The binder covered a surface of the Methanococcus DUF2283 domain-containing protein built mainly from β-strands, where aspartates and glutamates lay among tyrosines and aliphatic side chains. No binding measurements entered this account; every structure and outcome was computed.

Target sequence: MSKFEGKDVTLDYDPLADAMYIKRKNIEAEYDHTIEVDNIYLDMGITKTGEKLITGVEIIDASETFGLNKFDLSNIVGTSGLIEVYKETVQINIILDVLKRNKHFEKSINAKTLNEYGLSNESFNIQATSAVA

Starting minibinder, 77 residues: MTFQEKVQFVLDQVFEKVKGQVNKGMTEKELFKTIFLIAKEMQNDFRAQFPESRSELEDNPLPVIRQVFEKFLAIVQ

Co-folded model of the target and the binder:
């Protein structure tokens, strides 16, 4: 299992399961349910004030989803991207920075779904890099 | 009950449900998706049955899912 931690998120990848978990940091919300968007699963939580927020992202069949092999996904050195929650839509962009033979390669995915869940309007970065720097 | 005993109690229910849905014709991807969805149900069941322990339950389900997946992998292949 591959793990790394950034300022905004932590990322875990399990090559046996070919599944990825991106957790938002510094959010205090109680898990409510999970929203399915193809192979992307958005975990929704409810804050003490009643706000509905995305707390994490789970990606299954990750190698097929990103168009990368499992070895490449085990060598992620950074992630970036943006999740934007609007009144009527949720837009998801996830970018992976993979180190292959000491060269950086970026792969991104995009997804969109309707905001039928009452998620509060927000925008947050999916930002994490290797702690080497 | 200790936290580990509470986890094991709910996990036993998950194993029984997965056992009833697994068959030799499933692909590894189908098996994993089945276990993933059942494991999400387990987290909710745990929160409902043991609300005093919700803060101790890890949000990241992958370690538990992997253990269950490995247990059943040989059955489908």
């Amino acid at each position: 299992m591959s793990k790394f931690e950034g300022k905004d998120v932590t990322l875990d990848y399990d090559p046996l399961a070919d599944a990825m978990y991106i957790k938002r940091k510094n959010i205090e919300a109680e898990y409510d349910h999970t929203i399915e968007v193809d192979n992307i699963y958005l975990d929704m939580g409810i804050t003490k004030t009643g706000e509905k927020l995305i707390t994490g992202v789970e990606i299954i069949d990750a190698s097929e989803t990103f168009g990368l092999n499992k070895f490449d996904l085990s060598n992620i050195v950074g992630t970036s991207g943006l999740i934007e929650v609007y009144k009527e839509t949720v837009q998801i962009n996830i970018i992976l920075d993979v180190l292959k033979r000491n060269k950086h390669f970026e792969k991104s995915i995009n997804a969109k779904t309707l905001n039928e869940y009452g998620l509060s309007n927000e925008s947050f970065n999916i930002q994490a890099t290797s702690a080497v720097a | 009950m200790t936290f580990q005993e509470k986890v094991q109690f709910v996990l036993d229910q998950v194993f029984e449900k997965v056992k009833g849905q697994v068959n030799k014709g499933m692909t590894e991807k189908e098996l994993f998706k089945t276990i993933f969805l059942i494991a999400k149900e387990m987290q909710n069941d745990f929160r409902a049955q043991f609300p005093e322990s919700r803060s101790e339950l890890e949000d990241n389900p992958l370690p538990v899912i992997r253990q269950v997946f490995e247990k059943f992998l040989a059955i489908v292949q």

Each design added substitutions to the running best, initially the starting minibinder, and only predicted improvements were carried forward.

If tested, the first design, K29E/F36L/R54W, should come out far behind the running best. No reliable complex was modelled. Binder K29 had formed salt bridges with target D61 and E64, binder R54 had paired with target E30, and binder F36 had rested against target Y41, E58 and I60. Charge repulsion and altered packing were plausible causes but could not be separated.

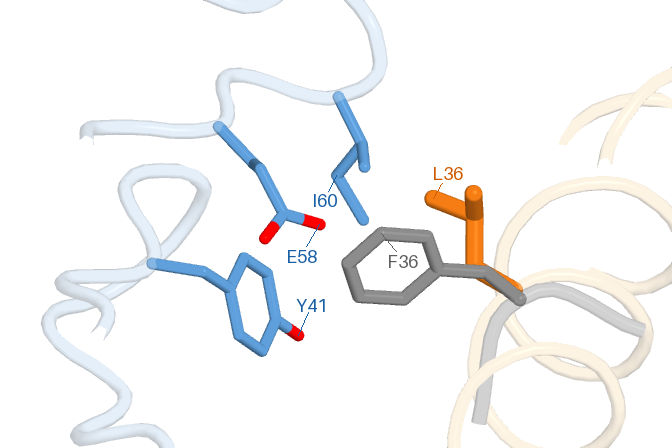
F36L laid onto the earlier pose, with the old side chain gray, the new one orange and target Y41, E58 and I60 blue. These views use one predicted model apiece and draw its polar contacts as dashes; the text follows the consensus of the predictions, so the two can differ.

The K40R variant of the binder lost predicted affinity. In helix 2, the lysine had bridged target D43 and E58, whereas arginine only grazed target Y31 and T34. Because the charge was conserved, the result suggested that the shape of the charged side chain mattered here.

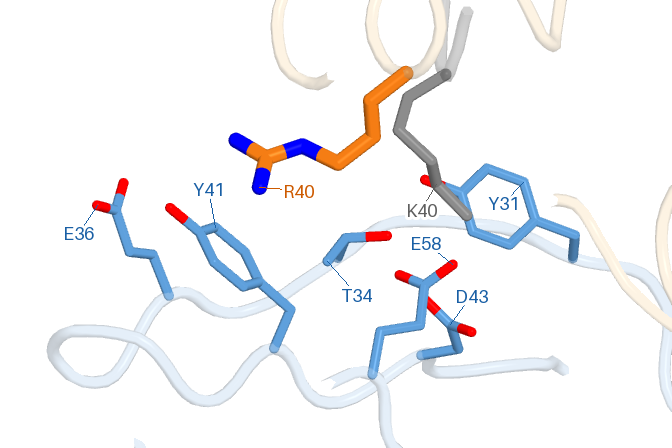
K40R with target Y31, T34, D43 and E58.

V18N/F36H/N44R made predicted binding essentially no different. Histidine at binder position 36 kept the packing against target Y41, E58 and I60, suggesting that a smaller, more polar ring could serve. Binder position 44, also in helix 2, lost its contact with target Y31, while position 18 in helix 1 had no persistent contact before or after.

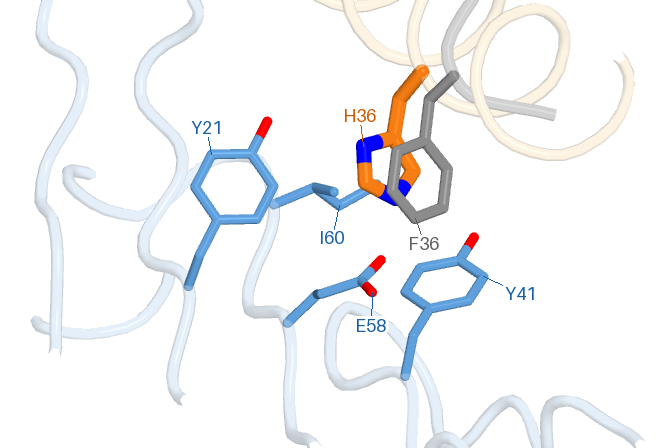
F36H with target Y21, Y41, E58 and I60.

All told, the K40N/R47M variant was predicted to bind the target far more weakly. It could not be placed with confidence. Both original helix 2 residues had leaned on target Y31, and a short, neutral asparagine could not reproduce the lysine's salt bridges, although either substitution may have contributed.

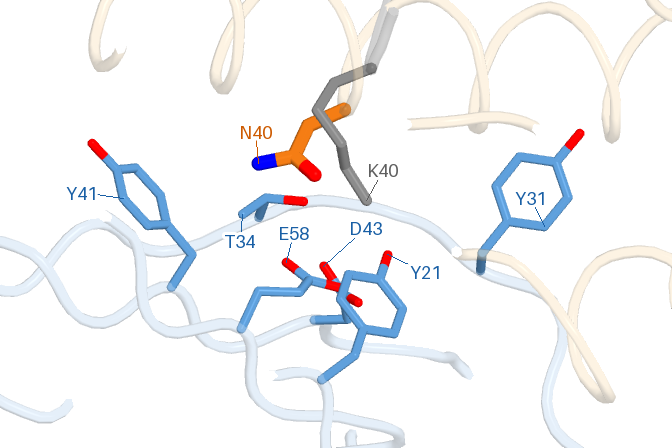
K40N with target Y31, Y41, D43 and E58.

If tested, F36P/K40Y should fall far behind the running best. Its binding mode was unresolved. Proline removed the ring that had lain on target Y41 and I60 and may have distorted helix 2, while tyrosine removed the positive charge facing target D43 and E58.

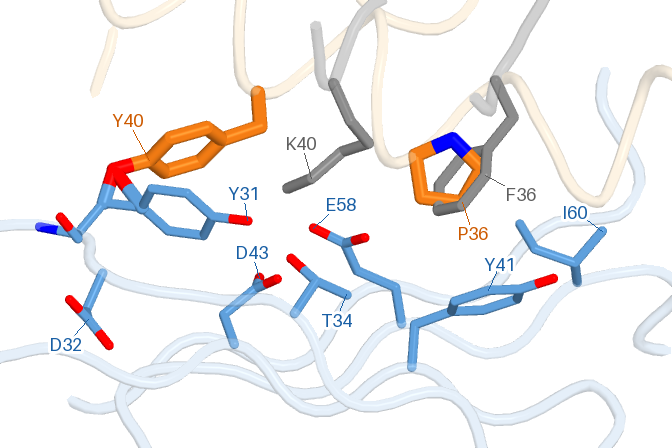
F36P/K40Y with target Y31, Y41, D43, E58 and I60.

The F36R variant roughly kept its predicted affinity. The binder shifted, and arginine exchanged the phenylalanine's packing for salt bridges with target D18 and D61. Binder K29 meanwhile lost its bridges to target D61 and E64, so gains and losses may have cancelled.

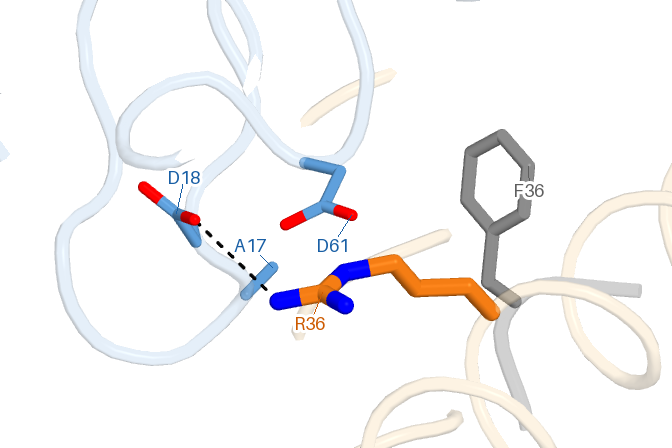
F36R with target A17, D18 and D61, the old binder laid onto the new pose.

F9E/K17E made modelled binding weaker. Neither helix 1 position touched the target consistently, before or after, so direct contacts did not explain the result. Elsewhere, binder F69 left target L16, and binder D59 gained contacts with target Y21 and K23. Making the binder more negative may have been unfavorable near an acidic surface.

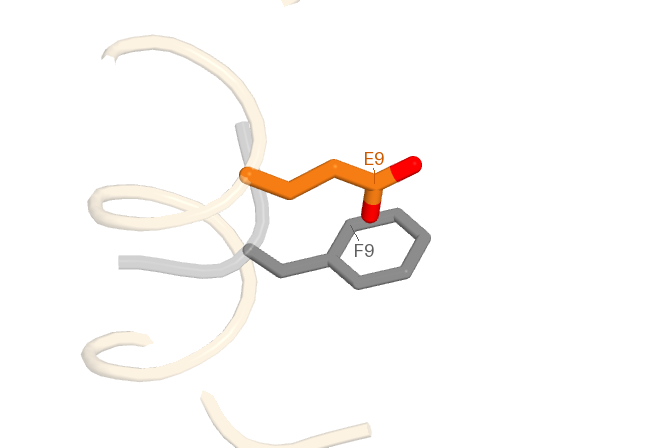
F9E, with no target residue close enough to be drawn.

All told, the R66Y variant was expected to bind the target far more weakly. No dependable pose emerged. In helix 4, the arginine had formed a salt bridge with target D14 while lying against target L16. Tyrosine offered a nonpolar face but no charge, so this single substitution pointed to the ion pair, or the arginine's flexible reach, as important.

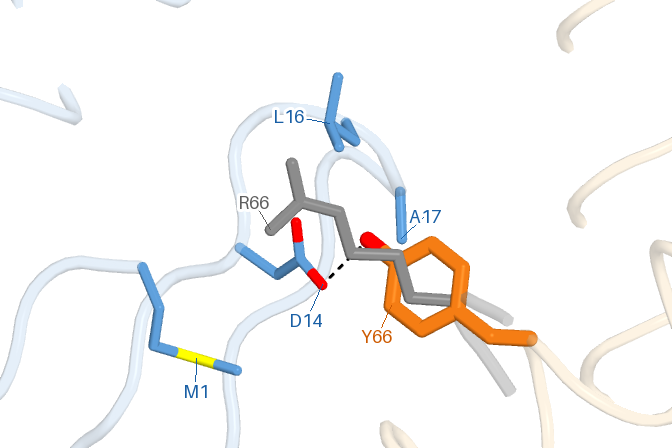
R66Y with target M1, D14, L16 and A17.

In a test, F36M/K40N/N60Y should trail the running best by a wide margin. The model gave no trustworthy arrangement. Besides removing a ring and a charge from helix 2, the design replaced binder N60, a loop residue hydrogen-bonded to target D12. The result fitted a need for binder K40 without isolating it.

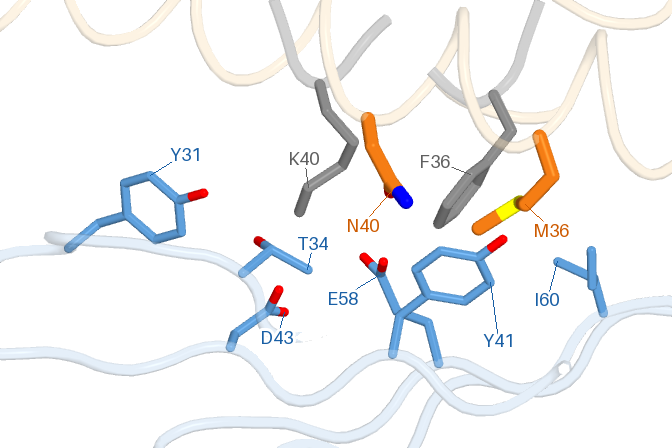
F36M/K40N with target Y41, D43, E58 and I60.

The R54Q variant gained predicted affinity and became the running best. In helix 3, glutamine gave up the arginine's salt bridge with target E30 and only brushed target E30 and Y31. However, binder E58 gained a backbone hydrogen bond to target Y21 and packing against target Y31, and binder F69 reached target A17, while binder K29 left target D61. The benefit may therefore have come from the surrounding interface resettling.

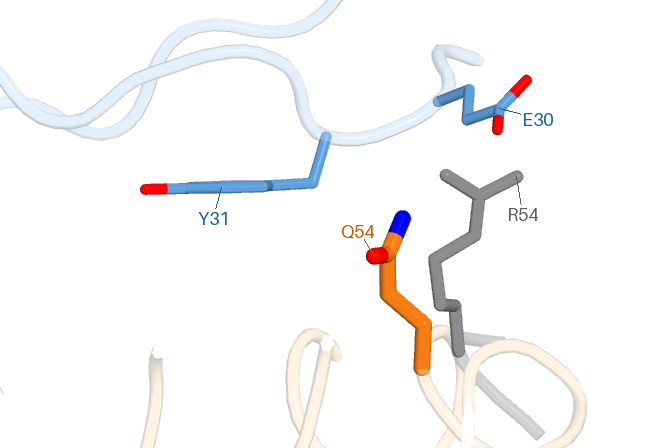
R54Q with target E30 and Y31, the old binder laid onto the new pose.

F32K/F36Y/E58Q made predicted binding stronger and was carried forward with R54Q. In helix 2, binder F32 had lain against target A17 and D18, whereas lysine formed salt bridges with target D18 and D61. Binder Y36 kept the contact with target I60, left target Y41 and added hydrogen bonds to the target backbone at A17, D18 and D61. In helix 3, binder E58 had sat near the like charge of target D43, to which glutamine now formed a hydrogen bond. Each substitution seemed suited to its polar surroundings, but none was tested alone.

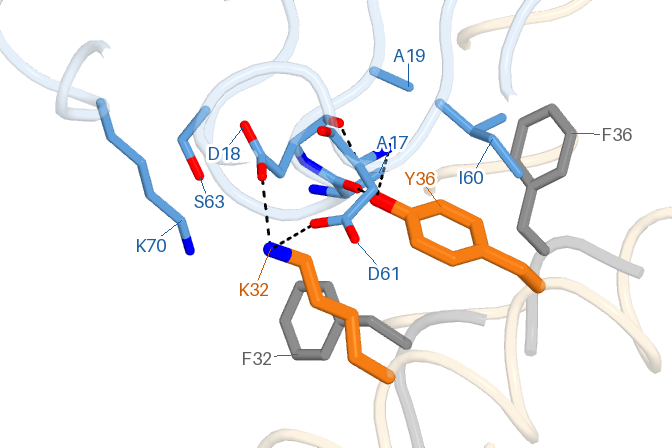
F32K/F36Y with target A17, D18, I60 and D61.

Overall, the K32V/K40G/R66L variant was computed to bind the target far more weakly. It found no convincing placement. The original side chains had formed salt bridges with target D18, D61, E58 and D14, and their joint removal probably stripped away much of the charge complementarity.

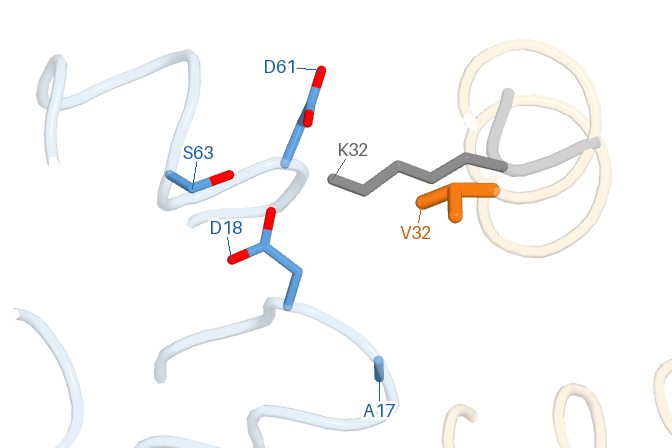
K32V laid onto the earlier pose, with target A17, D18, D61 and S63.

If tested, Q54S/R66W should finish far behind the running best. The modelled complex was too uncertain to interpret. Binder Q54 had hydrogen-bonded to the backbone of target Y31, which serine might not reach. Tryptophan could not keep binder R66's salt bridge with target D14, a likely contributor given the R66Y result.

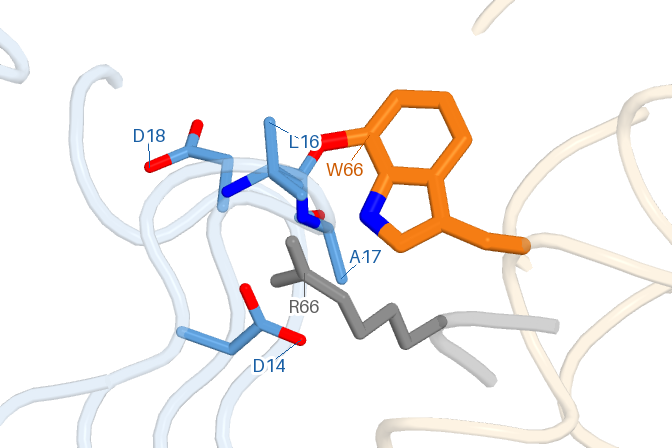
R66W with target D14, L16, A17 and D18.

The Q58P/P61R variant lost much of its predicted affinity. No credible pose was obtained. Binder Q58 had made a backbone hydrogen bond to target Y21, and binder P61, at the start of helix 4, had nestled against the same tyrosine. The new proline may have disturbed the backbone, and arginine may have crowded the site.

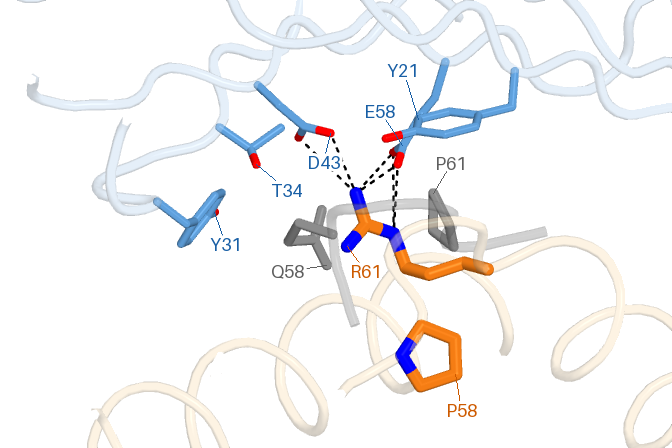
Q58P/P61R with target Y21, Y31, D43 and E58.

Y36F/Q54R left predicted binding about the same and was not retained. Both reversions gave up hydrogen bonds to the target backbone, but phenylalanine regained target Y41, arginine again paired with target E30, and several helix 2 salt bridges returned. This design differed from the start only by F32K/E58Q, suggesting that those two together could sustain the improvement so far.

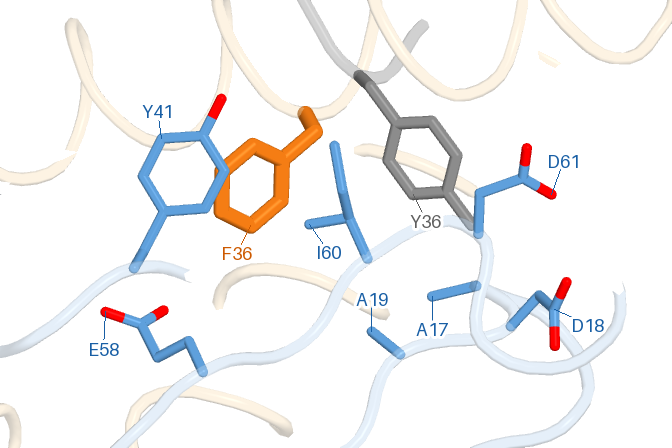
Y36F with target A17, D18, Y41, I60 and D61.

All told, the V18N/S55N variant was predicted to bind the target more strongly, and it became the running best. In helix 3, binder N55 kept the serine's hydrogen bonds to target E30 and the target Y31 backbone, and added packing against that glutamate. Neighboring binder Q54 also gained a hydrogen bond to target E30. Binder position 18 still made no lasting contact, so S55N was the likelier contributor, though it was not isolated.

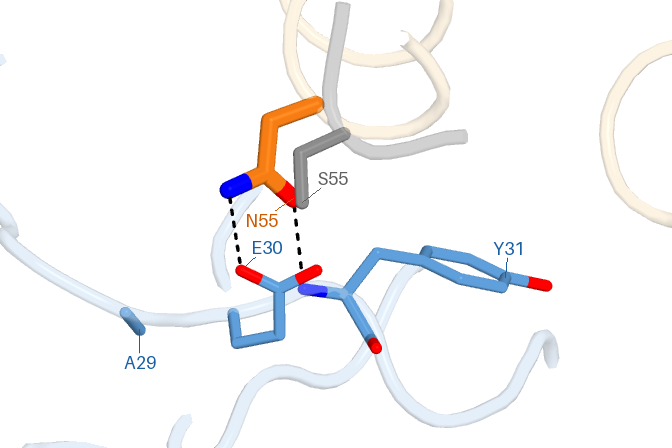
S55N with target A29, E30 and Y31.

That design was the best overall. It carried V18N/F32K/F36Y/R54Q/S55N/E58Q, had a confidently modelled interface and was predicted to bind far better than the start.

Final sequence: MTFQEKVQFVLDQVFEKNKGQVNKGMTEKELKKTIYLIAKEMQNDFRAQFPESQNELQDNPLPVIRQVFEKFLAIVQ

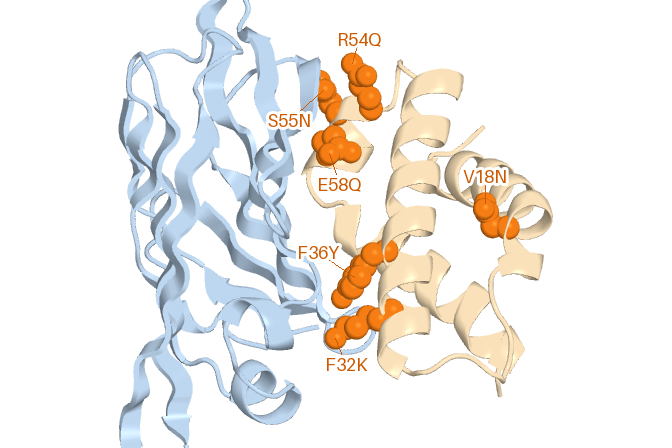
The final complex, with the target pale blue, the binder pale orange and side chains differing from the start as orange spheres.

The predictions favored a binder that met the target's carboxylates with well-placed positive charges. The clearest cases were binder R66 against target D14 and binder K40 against target E58, where even arginine fell short. Lysine at binder position 32, facing target D18 and D61, was favored jointly with a neutral glutamine at binder position 58, beside target D43. Positive charge was not needed everywhere, since the amides of binder Q54 and N55 suited target E30 and Y31.

Binder position 36 was more permissive, accommodating phenylalanine, tyrosine, histidine or arginine in the backgrounds tried. Nonpolar packing came from binder P61 and L62 around target Y21 and from binder F69 on target A17, although none was varied alone. The predictions argued against replacing binder K40 or R66 and, on the evidence of combined substitutions, against adding acidic residues or introducing proline into the contacting helices.